# Mutating a minibinder against a Lentisphaera DUF3293 protein

The target is a DUF3293 domain-containing protein from Lentisphaera, and the sequence used here may be one domain of it.

Target sequence: MDDLIQAYKETDYLVPEFDLCIKIDQCGEDLLSFCDSRKVESWALITAHNPYSKLLSKEENQKRNEALSADLKAYKYHFALGKGRDTDWPIEDSFFILNITLEQALLLTKKYEQNAMVYGLRQSAAKLILNKDFK

Starting minibinder, 78 residues: SRLPPAARRELERIFERFRFSERQQRAVERLIEQGQFKRALRLVLILLADARYQDPAYSQQEALRAYRRFRDAVRENQ

Computed backbone of the complex, before any changes:
Amino acid sequence: MDDLIQAYKETDYLVPEFDLCIKIDQCGEDLLSFCDSRKVESWALITAHNPYSKLLSKEENQKRNEALSADLKAYKYHFALGKGRDTDWPIEDSFFILNITLEQALLLTKKYEQNAMVYGLRQSAAKLILNKDFK
Amino acid sequence: SRLPPAARRELERIFERFRFSERQQRAVERLIEQGQFKRALRLVLILLADARYQDPAYSQQEALRAYRRFRDAVRENQ
């Protein structure tokens, strides 16, 4: 568990369309400005890649993210990447999802068998939110 | 915004050779449509480096040459 949390803290979450770099426990000026200018009250970073940190093929991960994208039809979202700084772990294609509640984001995290997701409120630091079903 | 034809050809070669996913391709294309060529170049470079994890024939030298051809084609027509 502690190694998993540390791996997340050493991950950069990139949103290329807006040149955002989100880091856990930080609230960068660019993210703050983005949320203010676009009236974003909350956001989540979620992937369907590699459930419970089990490395899957590119094709399987693509299929899982297609399913996740279908669940996001009611939301505005943008392409994002989870990129570990000092790891041989592949980049995880992710979704930066706007104006989703914590409860709704946790339901998706559980559905796609993820250890955690990253969540934030306007003007608050990005938080790692653990999936309680992970053992 | 539009890519020059030479840059378009190089980008399509990159997508095919390094097997960018549809979502990765759309992310790059969206940046190009918005005229954000510097961000598109950065995203392509990141995704090219990541291709090593899923390509047994991956060569960093080949990937860098492909990137530079694309970059140069974008820059010569700005």

The site spans strands, loops and helices of the target. Its strands present hydrophobic Phe79, Leu81 and Phe95, along with acidic Asp19 and Asp93. One loop carries Pro16 and Glu17, another includes Asp88 through Ile91, and a helical stretch supplies Lys58, Gln62, Glu66 and Ser69. The binder faces this surface mainly with its second and third helices.

All structures and effects on binding described here come from computed models of the complex, with nothing measured. Each design is made from the best one so far, the incumbent, and compared with it.

## L31W/Q34V

What happens when helix 2 takes tryptophan at 31 and valine at 34? Predicted affinity falls sharply. In the incumbent, Leu31 rests against target Pro16 and Gln34 hydrogen-bonds to target Glu17, whereas the new design has no reliable placement. Tryptophan may crowd the proline, and valine's side chain cannot hydrogen-bond, but either mutation could be responsible.

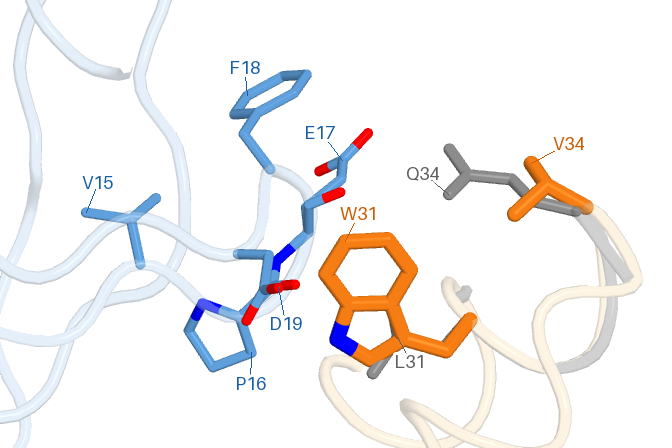
L31W/Q34V overlaid on the incumbent's pose near target Pro16 and Glu17, with old side chains gray, new ones orange and target residues blue. In every panel, a dashed line is a polar contact in that particular model; the text goes by what most predictions agree on, which may be fewer bonds.

## Y53R

How does arginine fare in place of Tyr53 on helix 3? This design is a much poorer predicted binder. The tyrosine lies against target Asp88, Trp89 and Pro90. Arginine might seem a natural partner for the aspartate, yet no convincing complex forms, which suggests that a nearby opposite charge is not enough.

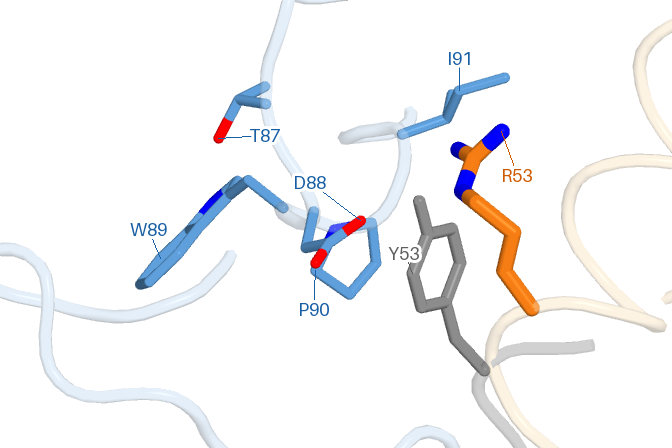
Y53R on the incumbent's pose, beside target Asp88, Trp89 and Pro90.

## L43Y

What does tyrosine do at helix 3 position 43? It is predicted to destabilize the complex greatly. Binder Leu43, like Leu31, touches target Pro16, and with tyrosine the binder's position becomes uncertain. The larger ring or its polar hydroxyl may suit this nonpolar contact poorly.

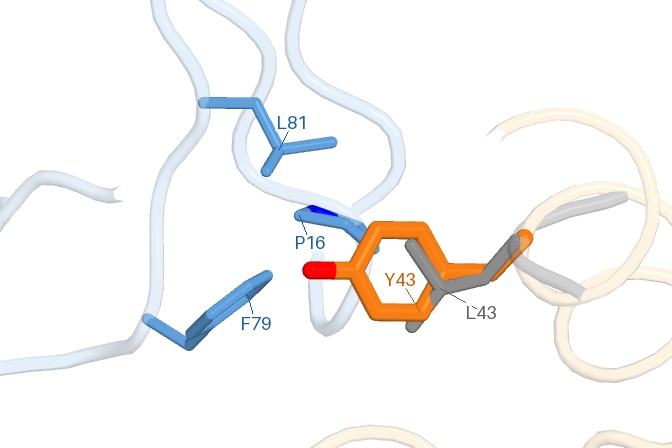
L43Y on the incumbent's pose, with target Pro16, Phe79 and Leu81.

## L43F

And if Leu43 becomes phenylalanine? Predicted affinity again drops steeply, and no dependable arrangement replaces the leucine's contact with target Pro16. Since phenylalanine has no hydroxyl, the bulk and flat shape of the ring are the likelier problem in both designs.

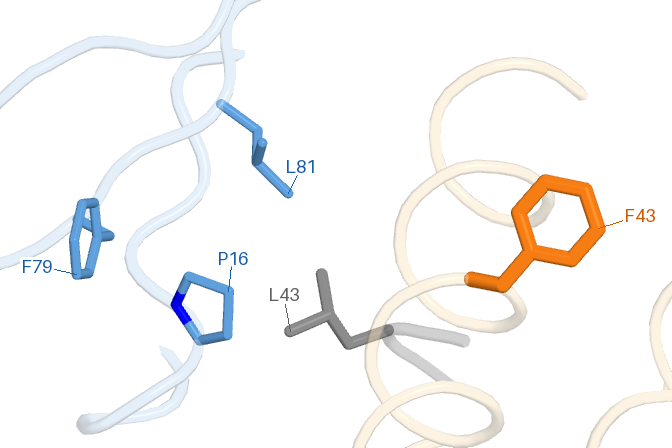
L43F with target Pro16, Phe79 and Leu81.

## D50E

What follows from lengthening Asp50, on helix 3, to glutamate? The mutation is predicted to be strongly deleterious. The aspartate sits against target Ile91 and hydrogen-bonds to its backbone, while the glutamate design cannot be placed with confidence. Charge is unchanged, so this contact probably depends on exact reach.

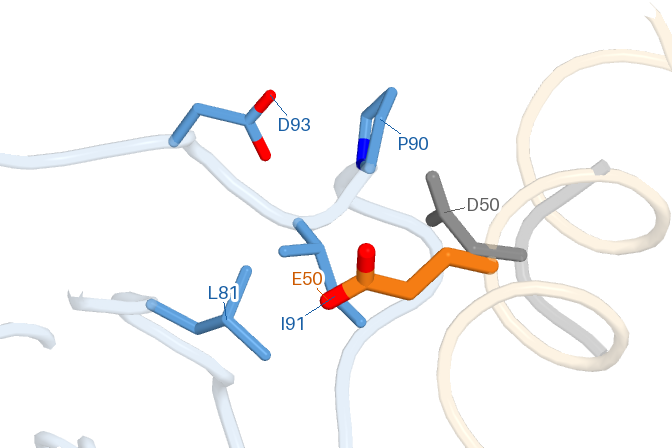
D50E on the incumbent's pose, near target Pro90, Ile91 and Asp93.

## Q24K

How does lysine compare with Gln24 on helix 2? It makes a far poorer predicted binder. The glutamine touches target Phe79 and hydrogen-bonds to target Asp93, and with lysine the binding mode is unresolved. A neutral amide may serve an acid and an aromatic ring together better than a longer, charged chain can.

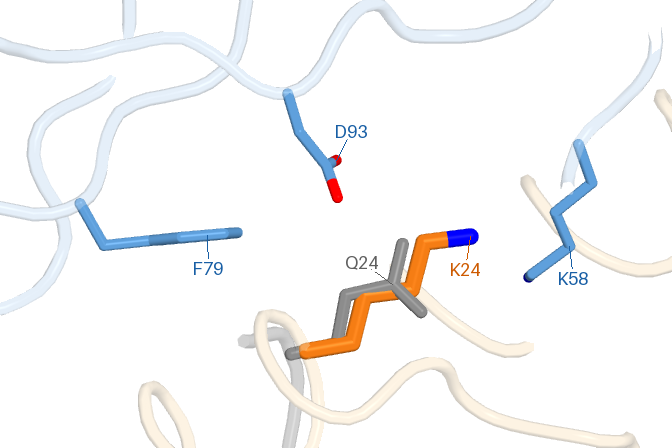
Q24K on the incumbent's pose, with target Lys58, Phe79 and Asp93.

## R39G/R42Y

What if Arg39 and Arg42 on helix 3 become glycine and tyrosine? Predicted affinity falls a long way. Arg39 hydrogen-bonds to the backbone of target Glu17, and Arg42 forms a salt bridge with target Asp19. The new design finds no clear docking position. Lost charge pairing could explain this, as could glycine loosening the helix, and the two mutations cannot be separated.

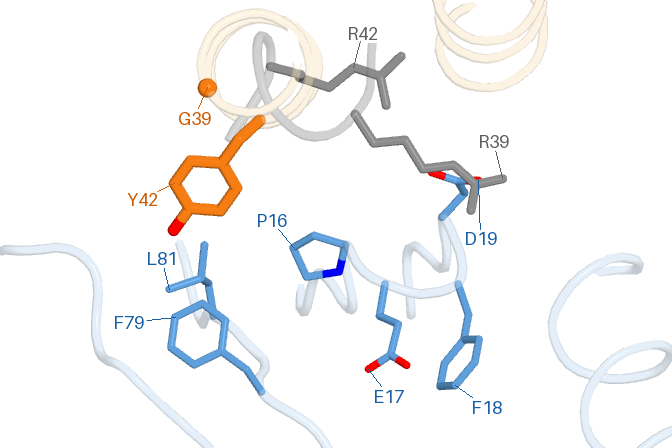
R39G/R42Y near target Pro16, Glu17 and Asp19.

## S21M

What is the effect of methionine at Ser21, in the loop before helix 2? The complex is predicted to be greatly destabilized. The serine lies against target Gln62, but the methionine design yields no trustworthy contacts. Space may be tight here, or serine may help start the helix, as it often does.

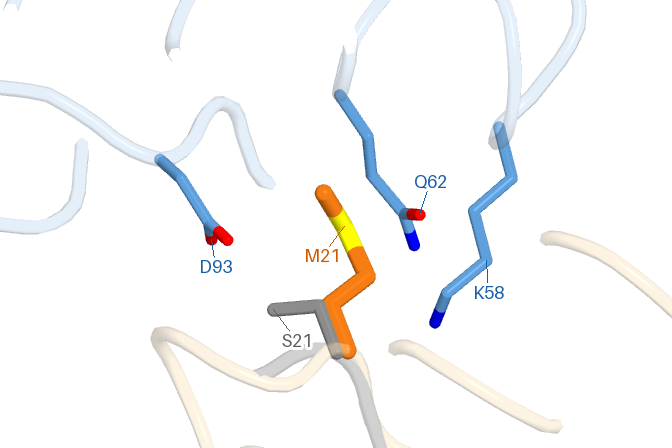
S21M on the incumbent's pose, among target Lys58, Gln62 and Asp93.

## Q36E

Does it matter if the binder's loop residue Gln36 becomes glutamate? Yes, predicted affinity falls. Neither side chain touches the target consistently, so contacts do not explain the result. Repulsion from nearby target Glu17 is one possibility.

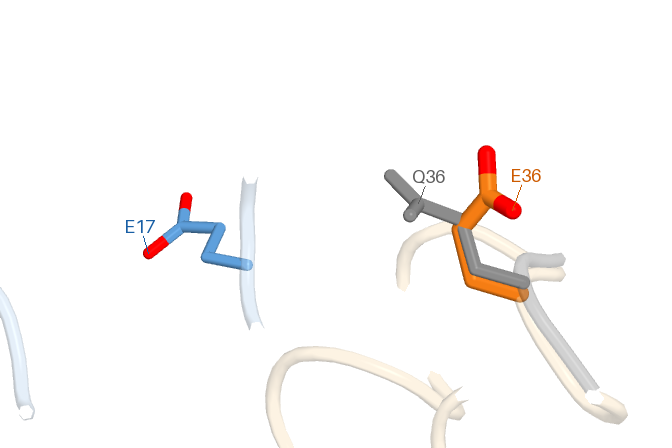
Q36E and target Glu17.

## Q34L/R39M

How do leucine at 34 on helix 2 and methionine at 39 on helix 3 perform? Together they are predicted to be highly deleterious. Binder Gln34 and Arg39 both hydrogen-bond to target Glu17, the arginine through that residue's backbone, and the new design has no well-defined fit. Nonpolar replacements plausibly leave these polar groups unsatisfied, though each one's share is unknown.

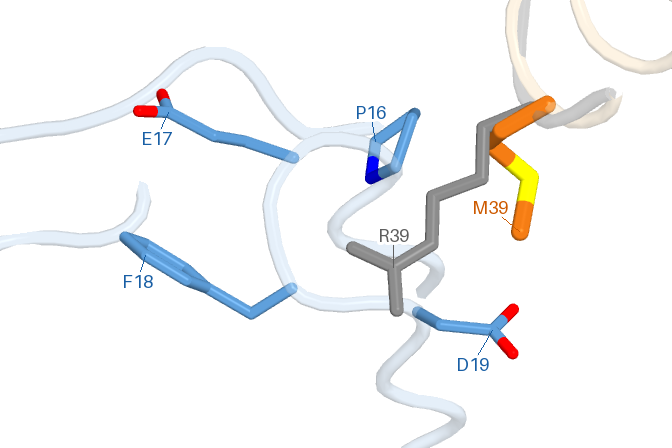
R39M on the incumbent's pose, near target Glu17 and Asp19.

## R30T/Y53M

What comes of pairing threonine at 30 on helix 2 with methionine at 53 on helix 3? The result is a much poorer predicted binder. In the incumbent, Arg30 forms a salt bridge with target Glu17, and Tyr53 covers target Asp88 through Pro90. No credible complex emerges for the pair. Threonine cannot keep the salt bridge, but methionine may contribute too.

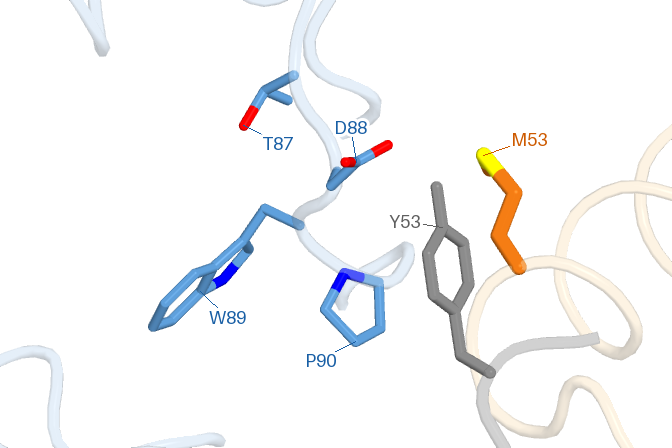
Y53M on the incumbent's pose, beside target Asp88, Trp89 and Pro90.

## Q24W/Q54W

What if Gln24 on helix 2 and Gln54 on helix 3 both become tryptophan? Predicted affinity plunges. Gln24 meets target Phe79 and Asp93, and Gln54 meets target Lys58, whereas the double mutant has no settled orientation. Either large ring might obstruct the close approach of the helices.

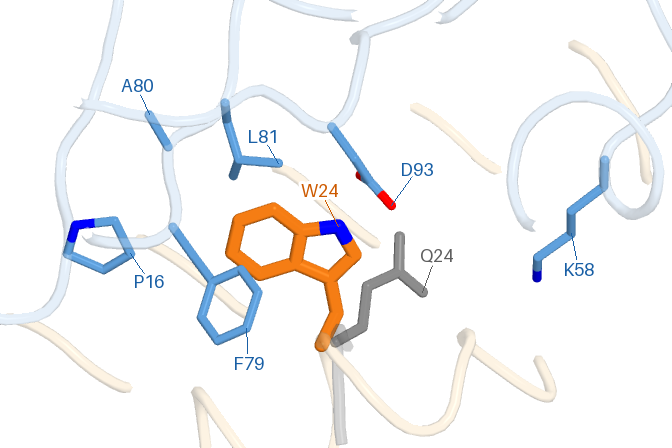
Q24W with target Phe79, Leu81 and Asp93.

## R26Y

How does the binder respond to tyrosine in place of Arg26 on helix 2? It becomes a poorer predicted binder. Neither residue makes a lasting target contact. Elsewhere, binder Arg30 stops packing against target Glu17, and binder Glu22 is no longer close to the like charge of target Glu66. These opposing shifts give no clear explanation, and the starting design remains the incumbent.

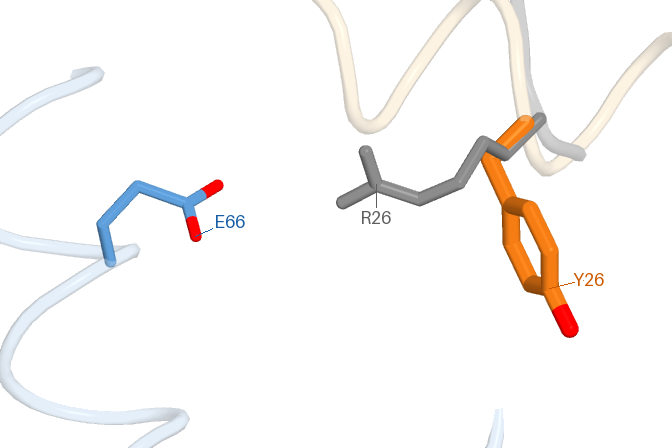
R26Y and target Glu66.

## Y53T

What does threonine do in place of Tyr53 on helix 3? Predicted affinity rises sharply, and this design becomes the incumbent. Thr53 keeps the contacts with target Asp88 and Pro90 while giving up target Trp89. Its neighbors on the binder gain: Leu47 reaches target Leu81, Arg52 forms a salt bridge with target Asp88, and Gln54 touches target Pro90.

A short side chain may let the helix settle closer to the target loop. That reading also fits the designs carrying the longer arginine and methionine here.

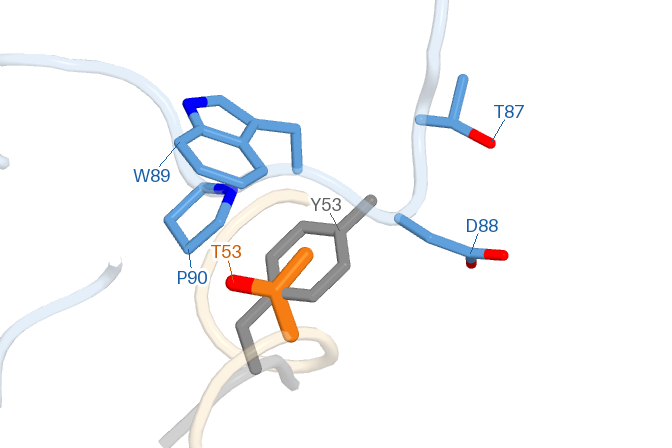
Y53T beside target Asp88, Trp89 and Pro90.

## Q24K with Thr53 in place

How does lysine at 24 fare in this background? It is again predicted to destabilize the complex severely. Gln24 still touches target Phe79 and hydrogen-bonds to target Asp93, and lysine again leaves the placement in doubt. The repeat suggests a local preference, independent of position 53.

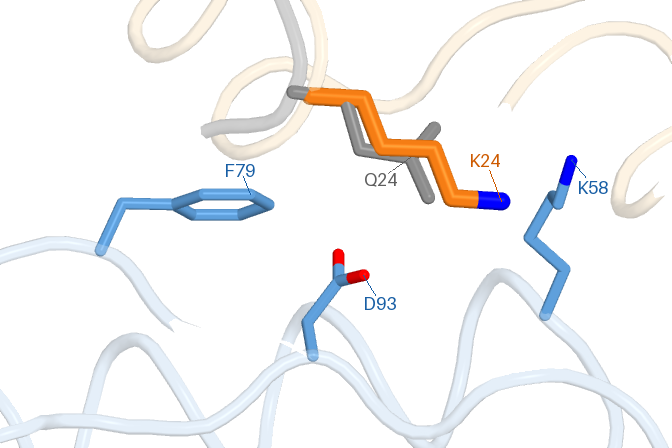
Q24K on the incumbent's pose, near target Lys58, Phe79 and Asp93.

## R23Y

What happens when Arg23 on helix 2 becomes tyrosine? The mutation is predicted to be beneficial and is carried forward. The arginine makes a salt bridge with target Glu66, hydrogen-bonds to target Ser69 and lies on target Phe79 and Phe95. Tyrosine keeps both phenylalanine contacts, and trades the others for packing against target Tyr77 and Asp93 and a hydrogen bond to the backbone of target Ser94. A ring probably suits this aromatic patch well enough to outweigh the lost salt bridge.

Meanwhile, binder Gln36 gains a hydrogen bond to the backbone of target Glu17, binder Leu43 reaches target Phe79, and binder Leu47 leaves target Leu81.

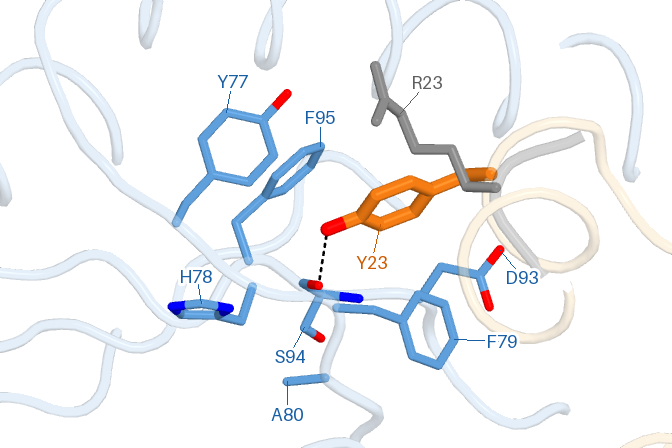
R23Y among target Tyr77, Phe79, Asp93, Ser94 and Phe95.

## E22I/Y23F

What about isoleucine at 22 together with phenylalanine at 23, both on helix 2? This design is a better predicted binder and takes over as the incumbent. Where Glu22 sits near the like-charged target Glu66, Ile22 rests on target Gln62 and hydrogen-bonds to it through the binder backbone. Phe23 stays on target Phe79 and Phe95, exchanging the tyrosine's other partners for target Asn65, Glu66 and Ser69.

Binder Arg39 also regains contact with target Asp19, while binder Leu43 loses target Phe79. Relief of repulsion and a better-seated ring are both plausible causes, and neither mutation can be credited alone.

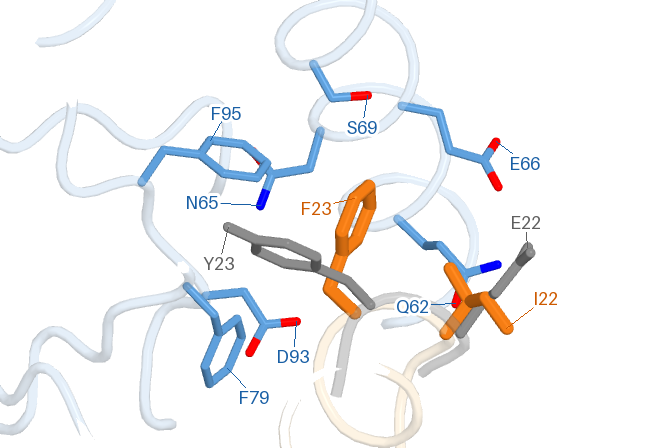
E22I/Y23F with target Gln62, Asn65, Glu66, Ser69, Phe79 and Phe95.

## S21A/R39Q

How do alanine at loop position 21 and glutamine at helix 3 position 39 affect the complex? They are predicted to destabilize it, so the incumbent stays. Ser21 now hydrogen-bonds to target Asp93, whereas alanine only grazes that residue and target Gln62. Gln39 still touches target Asp19 but lacks the arginine's hydrogen bond to the backbone of target Glu17. Binder Arg19 also comes away from target Lys58. Either missing hydrogen bond could account for the decline.

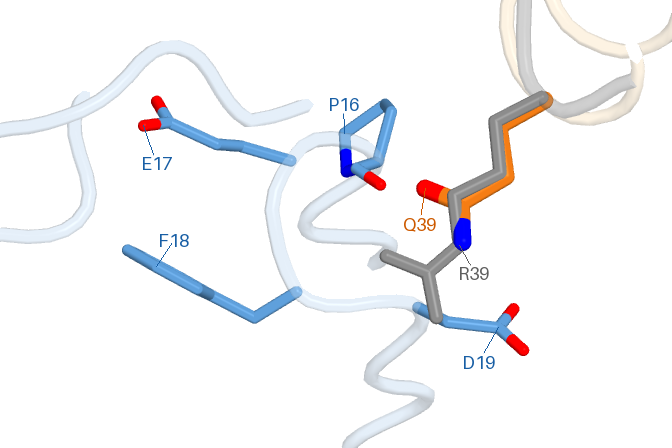
R39Q near target Glu17, Phe18 and Asp19.

## R39K

What if Arg39 becomes lysine? The mutation is predicted to be roughly neutral and is not kept. Lysine preserves the hydrogen bond to the backbone of target Glu17 and the contact with target Asp19, where it adds a salt bridge. Binder Gln36, however, loses its own bond to the same backbone. Gain and loss may cancel, and either long, positive side chain appears to serve.

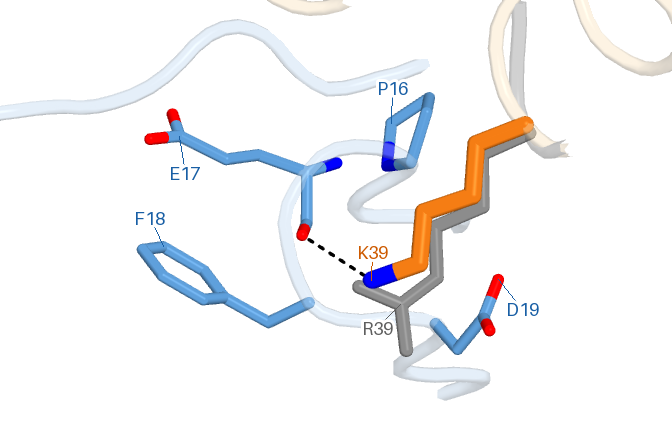
R39K near target Glu17, Phe18 and Asp19.

## E22I/R23F/Y53T

The best design overall differs from the start by E22I/R23F/Y53T. It is a far better predicted binder, with a confidently modelled interface.

Final sequence: SRLPPAARRELERIFERFRFSIFQQRAVERLIEQGQFKRALRLVLILLADARTQDPAYSQQEALRAYRRFRDAVRENQ

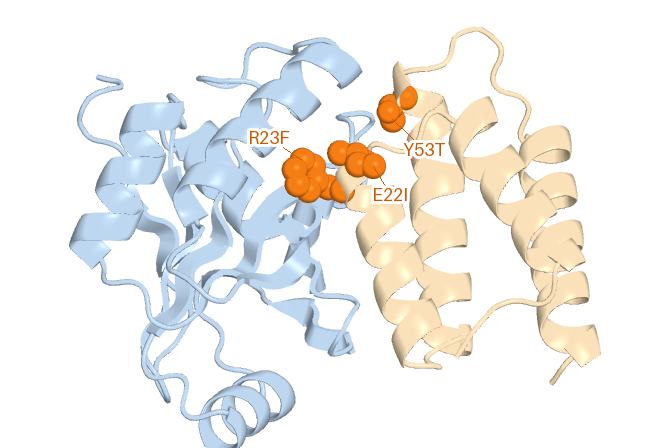
The whole final complex, with the target pale blue, the binder pale orange and the E22I/R23F/Y53T side chains as orange spheres.

## What the target wants from a binder

The predictions favor an aromatic ring at binder position 23, against target Phe79 and Phe95, with the best result coming from Phe23 beside nonpolar Ile22. At 53 they favor compact threonine, which gives the largest gain and appears to let neighboring residues engage the target loop around Asp88 and Pro90.

They also favor keeping the binder's polar network: Ser21 and Gln24 at target Asp93, Arg30 and Gln34 at target Glu17, Arg42 and either arginine or lysine at 39 beside target Asp19, and Asp50 at the backbone of target Ile91. Binder Leu31 and Leu43 supply aliphatic cover for target Pro16. Positions 30, 31, 34 and 42 are tested only in paired mutations, so their individual importance is less certain.

On the binder, the predictions argue against aromatic rings at 43, lysine at 24, methionine at 21, glutamate at 36 or 50, tyrosine at 26 and arginine at 53. They likewise disfavor stripping away the positive charges and hydrogen-bond donors that face target Glu17 and Asp19.